The target is a dienelactone hydrolase family protein from Micromonospora.

Target sequence: MLRERADRAVAELPDGLVYAGFSWGAATAQRLAQTRPGARGALLYESCLPVTGDWAVGPWPAGVPVQIHGMDADPFFALEGDIEAARELVGIAGPDLGELFVYPGDQHLFTDSTLPSYDPAATALVLRRSREFLDRLR

Starting binder: MAKPMTLEEAIKKLKEALKEAEENKSSGEPVYVRDDDLPGLGMILFIINAFAEPNEEDRKELKNALRFFIKLLEELEEKKKRRQ

Predicted complex (target, then binder):
């Protein structure tokens, strides 16, 4: 269902997109950045799937910038293996193209000001770094 | 090809989706944005939770994603206005 919806959403869109997504949406954004031609970049929040091994969608494409954000002890990002996948991905992308920003904390959904998990300092950094990433793609 | 939304149109759509999510009505659809401030850069936002039967945690993640992307796009729009 989610994969089919995402595939339909992009079927009539041009190549050369930036793919951005949060949690399950990050997995979708990552898959599309890895599989659609000419991806301009990816912004992945609080999730990252492996890019090597039997369960990987495929290799990370050469020349595609990526920026990944998550907390160092978030059960869904750090304890489920996503942070290791993110380190691998940015290592493959290389220091000019891959960035992983890891924030101190154990919160999932730390960017939502209506939740007790909210971290305003980390959120400000995520937003600034996201804008800077997009500016570099200009 | 599908027609992209401007930043202003995407912000409006996301805010409407957030209101619907707060009423347990939204499933969260991807949003395609292109704006001249991003010099031809097309961006598509994947908001979690396009499931037929989202649970309470799925809905919380949907609202979080909507709030985050609204804030991000608003900051991009504000920066665009300062350059003009």

All structures and binding outcomes here are computed predictions, not measurements.

## Round 1: Y32L, M43L, I48W

The binder receives Y32L, M43L and I48W, and the predicted outcome for binding is no change. L32 keeps target L13 but lets go of P14 and L17, while L43 covers target V18 and L134 as methionine does. In a binder loop, W48 trades target S23 and W24 for L2, R5, A6 and T28. Gains and losses may cancel, and the starting design remains the running best.

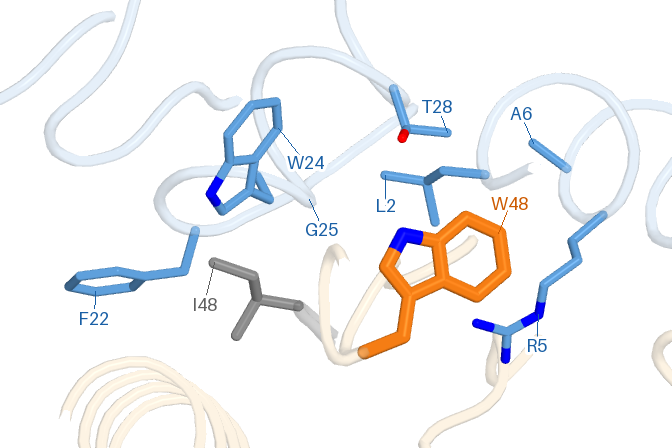
I48W near target L2, R5, A6 and T28, with the old side chain gray, the new one orange and target residues blue. Dashes in these pictures mark polar contacts in a single prediction; the text follows the consensus of the predictions, so the two can differ.

## Round 2: F46L, I48V, R67E

For binding to the target, F46L with I48V and R67E is predicted to be detrimental. F46, on the binder's second strand, fills a pocket lined by target A6, Y19, G25, T28, A29 and L32, of which leucine reaches only A29. V48 moves over to target L2. On the binder's second helix, E67 replaces a salt bridge to target D112 with like charges. Both poorer filling and repulsion could contribute.

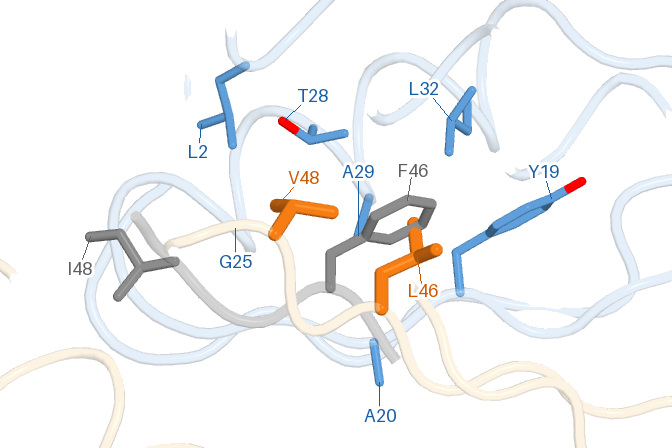
F46L and I48V beside target L2, Y19, T28 and A29.

## Round 3: F69L, R83Y

The variant with F69L and R83Y is modelled as a compromised binder. F69, also on the second helix, lies against target A20, G21, F22 and Y45. Leucine holds none of them steadily, and the pose shifts. Y83 removes a positive charge near target R138 but makes no lasting contact, so the missing ring at 69 is the likelier cause.

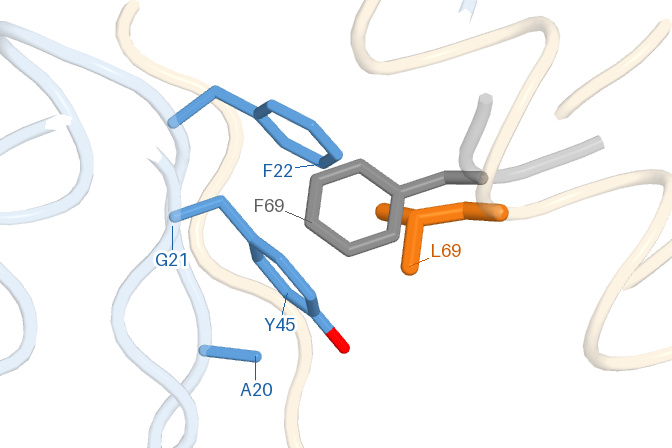
F69L opposite target A20, G21, F22 and Y45.

## Round 4: D37Q, A65V, F69M

Predicted affinity following D37Q, A65V and F69M turns out lower. Q37 loses a backbone hydrogen bond to target R138, and V65 still meets target F22. M69 only grazes target G21 and F22, suggesting that a flexible hydrophobic chain cannot replace a broad, flat ring.

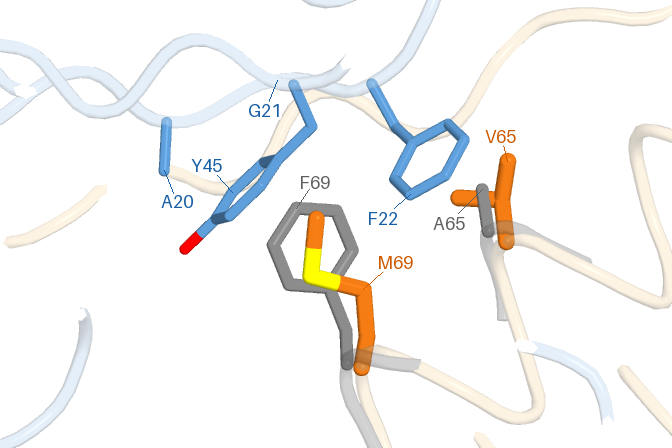
F69M and A65V near target G21, F22 and Y45.

## Round 5: G28A, L41Y, K79M

On this prediction, G28A, L41Y and K79M would make binding no different. Binder position 28 has little contact to lose. Y41 gives up leucine's hold on target V18, R40 and L137, and M79 swaps a salt bridge with target D135 for packing against R131 and D135. Neither original interaction looks essential.

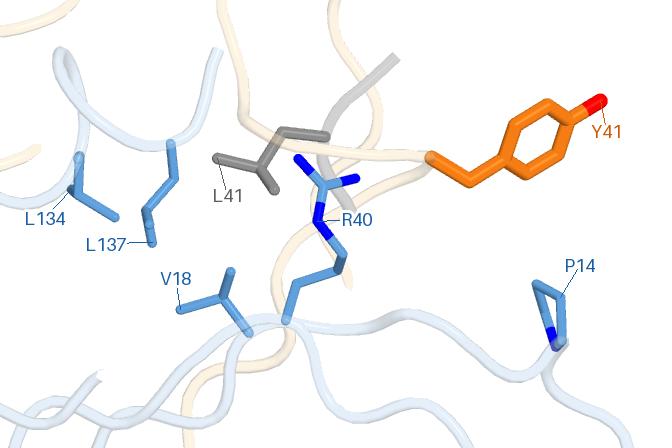
L41Y near target V18, R40 and L137.

## Round 6: K60F, N64D, R67W

Binding after K60F, N64D and R67W is expected to deteriorate. F60 loses target L115. D64 retains asparagine's hydrogen bond to target T111 but puts a negative charge near E46, while W67 forfeits the salt bridge to target D112 and the hydrogen bond to T114. Removing positive charges and adding a negative one probably suits this acidic patch poorly.

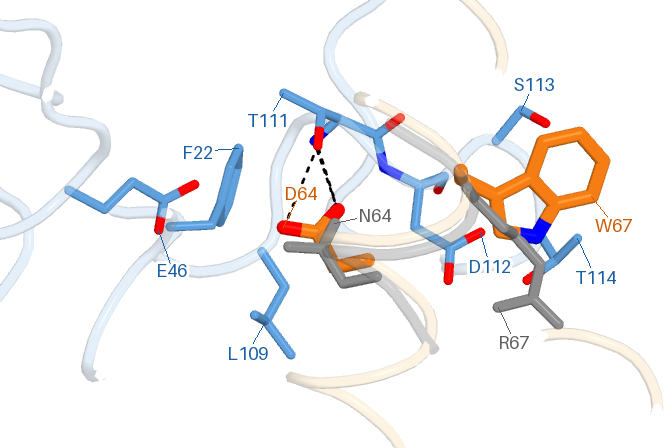
N64D and R67W near target E46, T111, D112 and T114.

## Round 7: I48T, F69V, L76M

The substitutions are I48T, F69V and L76M, and the predicted outcome is a decline in binding. T48 merely brushes target L2, and M76 preserves contact with target R131 and L134. V69 loses the whole patch that phenylalanine covers, which again points toward the ring.

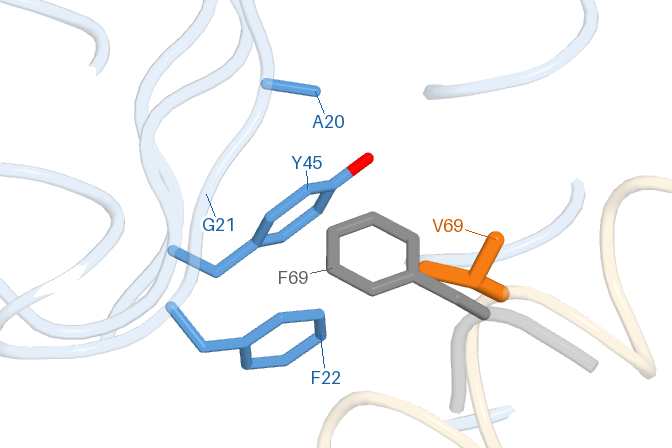
F69V opposite target A20, G21, F22 and Y45.

## Round 8: I44V, A50P, F51K

For target binding, I44V with A50P and F51K is computed to be neutral. V44 no longer reaches target Y19 but keeps its backbone hydrogen bonds to V18 and A20, so strand pairing may matter more than that side-chain contact. In the binder's loop, P50 gains target W24 as K51 loses L2.

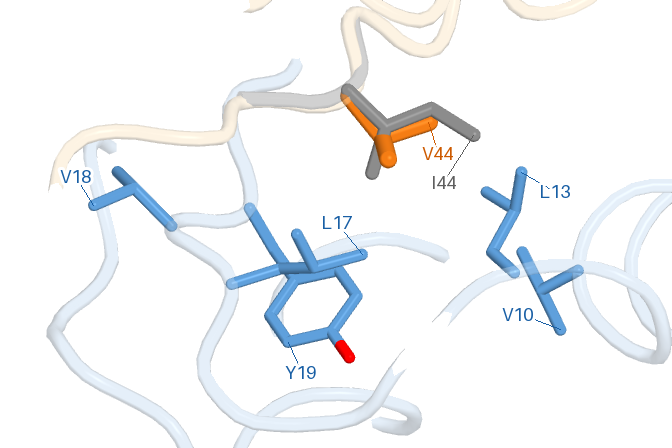
I44V beside target V18, Y19 and A20's neighbouring strand residue L17.

## Round 9: A50R, A65K

The A50R, A65K variant is predicted to be a poorer binder. R50 gains target W24 and K65 still touches target F22, so the contacts do not explain the drop. One possibility is the cost of placing lysine's charge against an aromatic surface.

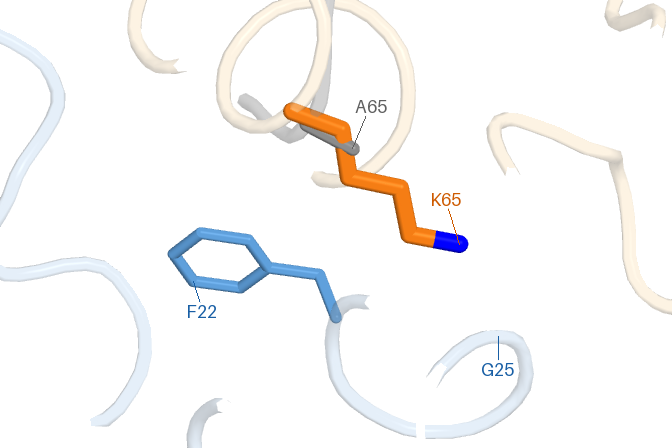
A65K beside target F22 and G25.

## Round 10: E29Q, L41Y, G42E

Modelled affinity following E29Q, L41Y and G42E is essentially unchanged. Q29 loses the salt bridge to target R5, Y41 settles against target L134, and E42 drops glycine's backbone bond to target V18. This end of the strand pairing appears forgiving.

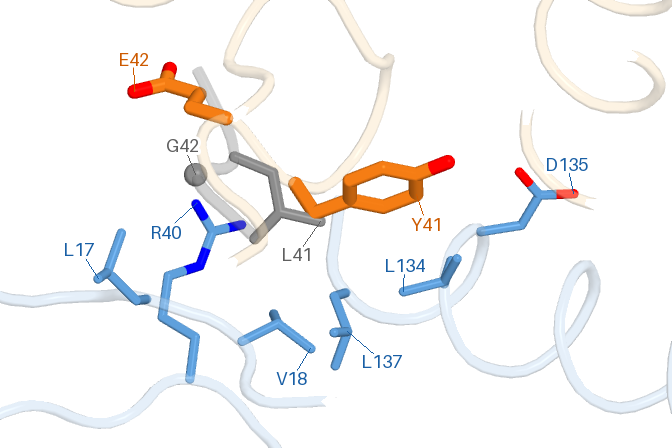
L41Y and G42E near target V18, R40 and L134.

## Round 11: D37W, N64L, L72S

On this prediction, D37W, N64L and L72S would make binding far weaker. No reliable pose emerges, so the new contacts are unknown. Leucine cannot reproduce the hydrogen bond from N64's side chain to target T111, and serine removes much of the bulk that L72 sets against target L127 and S130. The blame cannot be divided among the substitutions.

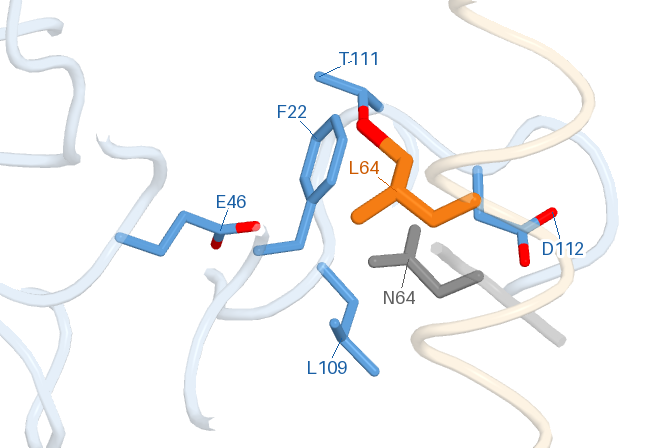
N64L with target F22, L109, T111 and D112.

## Round 12: N64Q, A65M

Binding after N64Q and A65M is expected to remain comparable. Q64 keeps the hydrogen bond to target T111 and also bonds to the backbone of F110 and T111. M65 spans target F22 and W24. A neutral amide seems to suit 64, and 65 has room for a flexible, uncharged chain.

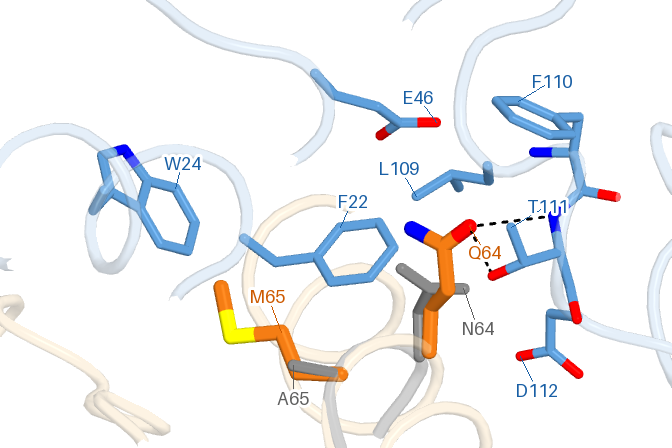
N64Q and A65M near target F22, W24, F110 and T111.

## Round 13: I48G, E75Q

The binder receives I48G and E75Q, and the predicted outcome is an improvement. G48 gives up packing on target S23 and W24, while nearby binder F46 gains a backbone hydrogen bond to target F22. Glycine's flexibility may let the strand pairing extend. Q75 still lies against target L127 and R131, with a hydrogen bond to R131 replacing the salt bridge. Neither substitution is tested alone, and both carry forward into the new running best.

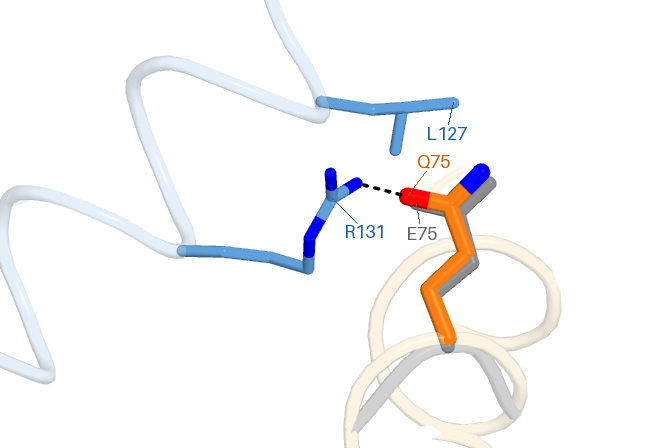
E75Q beside target L127 and R131.

## Round 14: A2R, F69V, Q75N

For binding, A2R with F69V and Q75N is predicted to be detrimental. R2 touches target L13 but loses a backbone bond to E12. V69 reaches only target F22, leaving A20, G21 and Y45. The shorter N75 still hydrogen bonds to target R131 but no longer packs against it or L127. The smaller side chains on the helix probably leave too much surface uncovered.

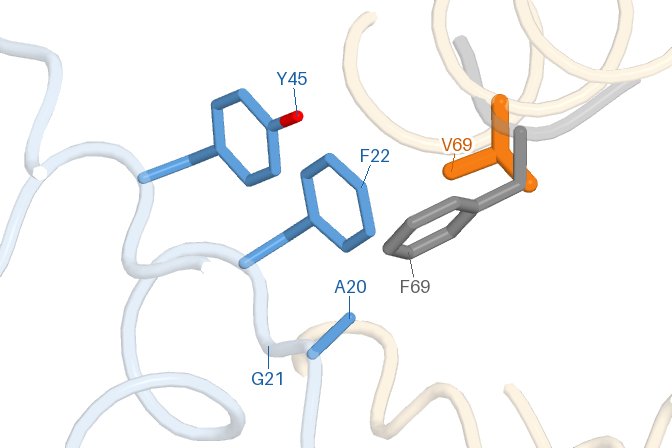
F69V near target A20, G21, F22 and Y45.

## Round 15: F46Y, A65S, L76P

The variant with F46Y, A65S and L76P is modelled as a weaker binder. Y46 picks up target A6 but loses A29, L32 and the backbone bond to F22, perhaps because the hydroxyl fits the pocket badly. S65 stays on target F22. P76 loses target L134 and hardly reaches R131, and proline may also distort the binder's helix.

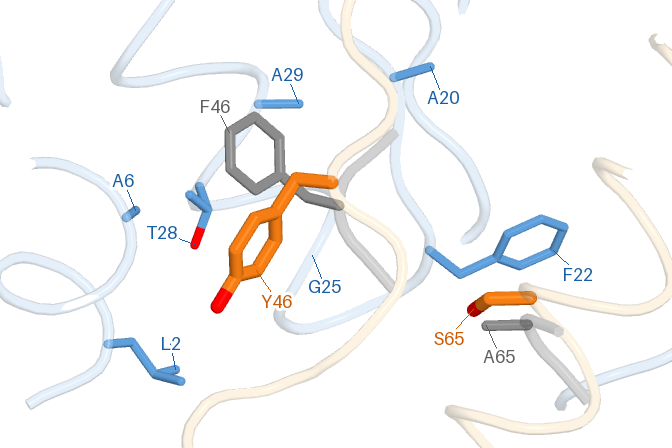
F46Y and A65S near target A6, F22, G25 and T28.

## Round 16: F46L, E57P

Computed affinity following F46L and E57P turns out lower. This time L46 keeps target G25, T28, A29 and L32, but the backbone bond to F22 disappears. Phenylalanine may seat the strand better. E57 has only marginal contact with target H108 and L109, though proline could disturb the helix there.

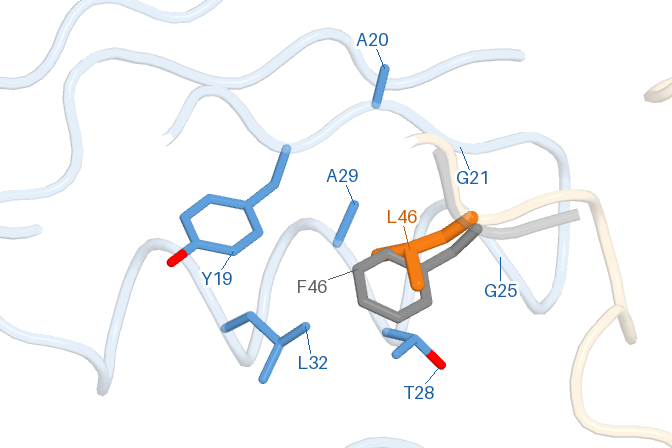
F46L among target G25, T28, A29 and L32.

## Round 17: S27E, P30Y, L72Y

On this prediction, S27E, P30Y and L72Y would make binding weaker. E27 loses a backbone bond to target R5, and Y30 stays on target A9. Y72 adds target L43, R131 and L134 and a hydrogen bond to the backbone of S130, yet binder F46 loses its bond to target F22. The larger ring may gain local contact at the expense of the overall fit.

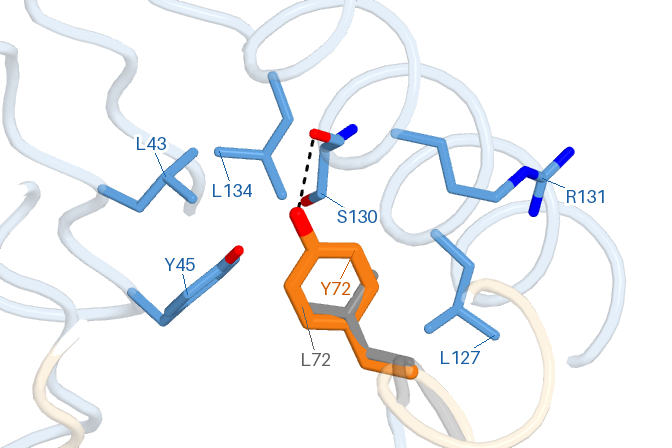
L72Y among target L43, L127, S130 and L134.

## Round 18: A2M, I44Y

Binding after A2M and I44Y is predicted to deteriorate. M2 adds target A9 and L13, and Y44 also gains target L13 while keeping its strand pairing. However, backbone bonds from binder F46 to target F22 and from binder N64 to target D112 are lost. Extra bulk may again be displacing more useful interactions.

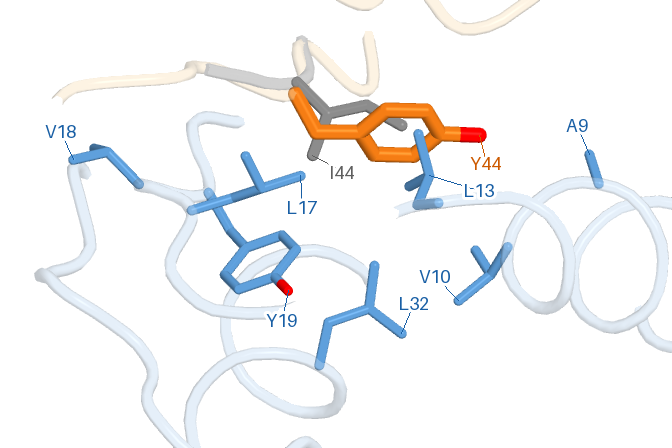
I44Y near target L13, V18 and Y19.

## Round 19: D37M, A50E, K79E

The substitutions are D37M, A50E and K79E, and the predicted outcome for binding is an improvement. M37 makes a backbone hydrogen bond to target R138, which the running best lacks, and E50 packs against target L2. E79 gives up the salt bridge to target D135 and only skims R131. Both glutamates lie near target arginines and may complement their charge, though neither forms a salt bridge. No single substitution can be credited, and all three carry forward.

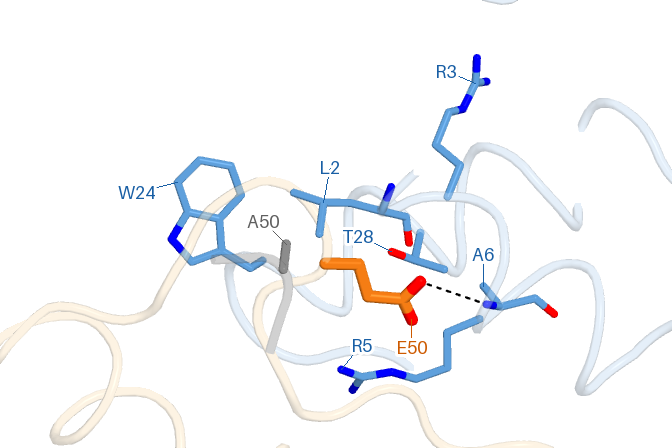
A50E near target L2, R3, R5 and W24.

## The resulting design

The best design overall comes from round 19. It carries D37M, I48G, A50E, E75Q and K79E, and has a confidently modelled interface with better predicted binding than the start.

Final binder: MAKPMTLEEAIKKLKEALKEAEENKSSGEPVYVRDDMLPGLGMILFIGNEFAEPNEEDRKELKNALRFFIKLLEQLEEEKKRRQ

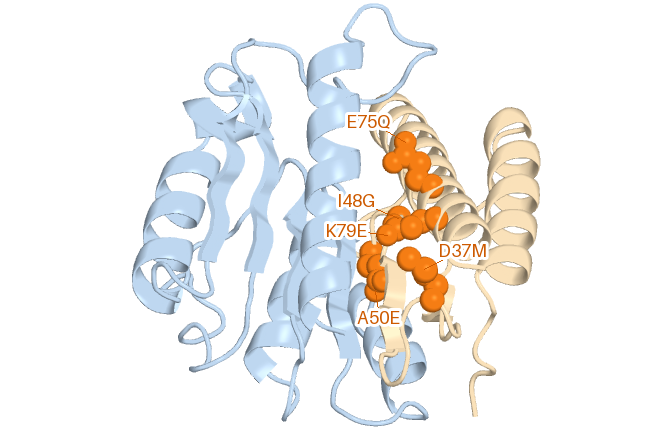
The whole final complex, with the target pale blue, the binder pale orange and side chains that differ from the start as orange spheres.

## What the target wants

The predictions favor a binder strand that pairs with target V18, A20 and F22, with a modest branched side chain at 44 and phenylalanine at 46 filling the pocket around target G25, T28, A29 and L32. The best design combines this with glycine at 48.

On the binder's helix, they favor F69 against target A20, G21, F22 and Y45, a neutral amide at 64 for target T111, R67 for target D112, and leucine at 72 beside target L127. Glutamine at 75 reaches both target L127 and R131. Binder F68 also makes broad contact but is never varied.

Binder positions 29, 41 and 79 look tolerant. Since substitutions always come in groups, the warnings are inferences: avoid replacing F46 or F69, putting acids at 64 or 67, lysine at 65, tyrosine at 44 or 72, or proline in the contacting helix.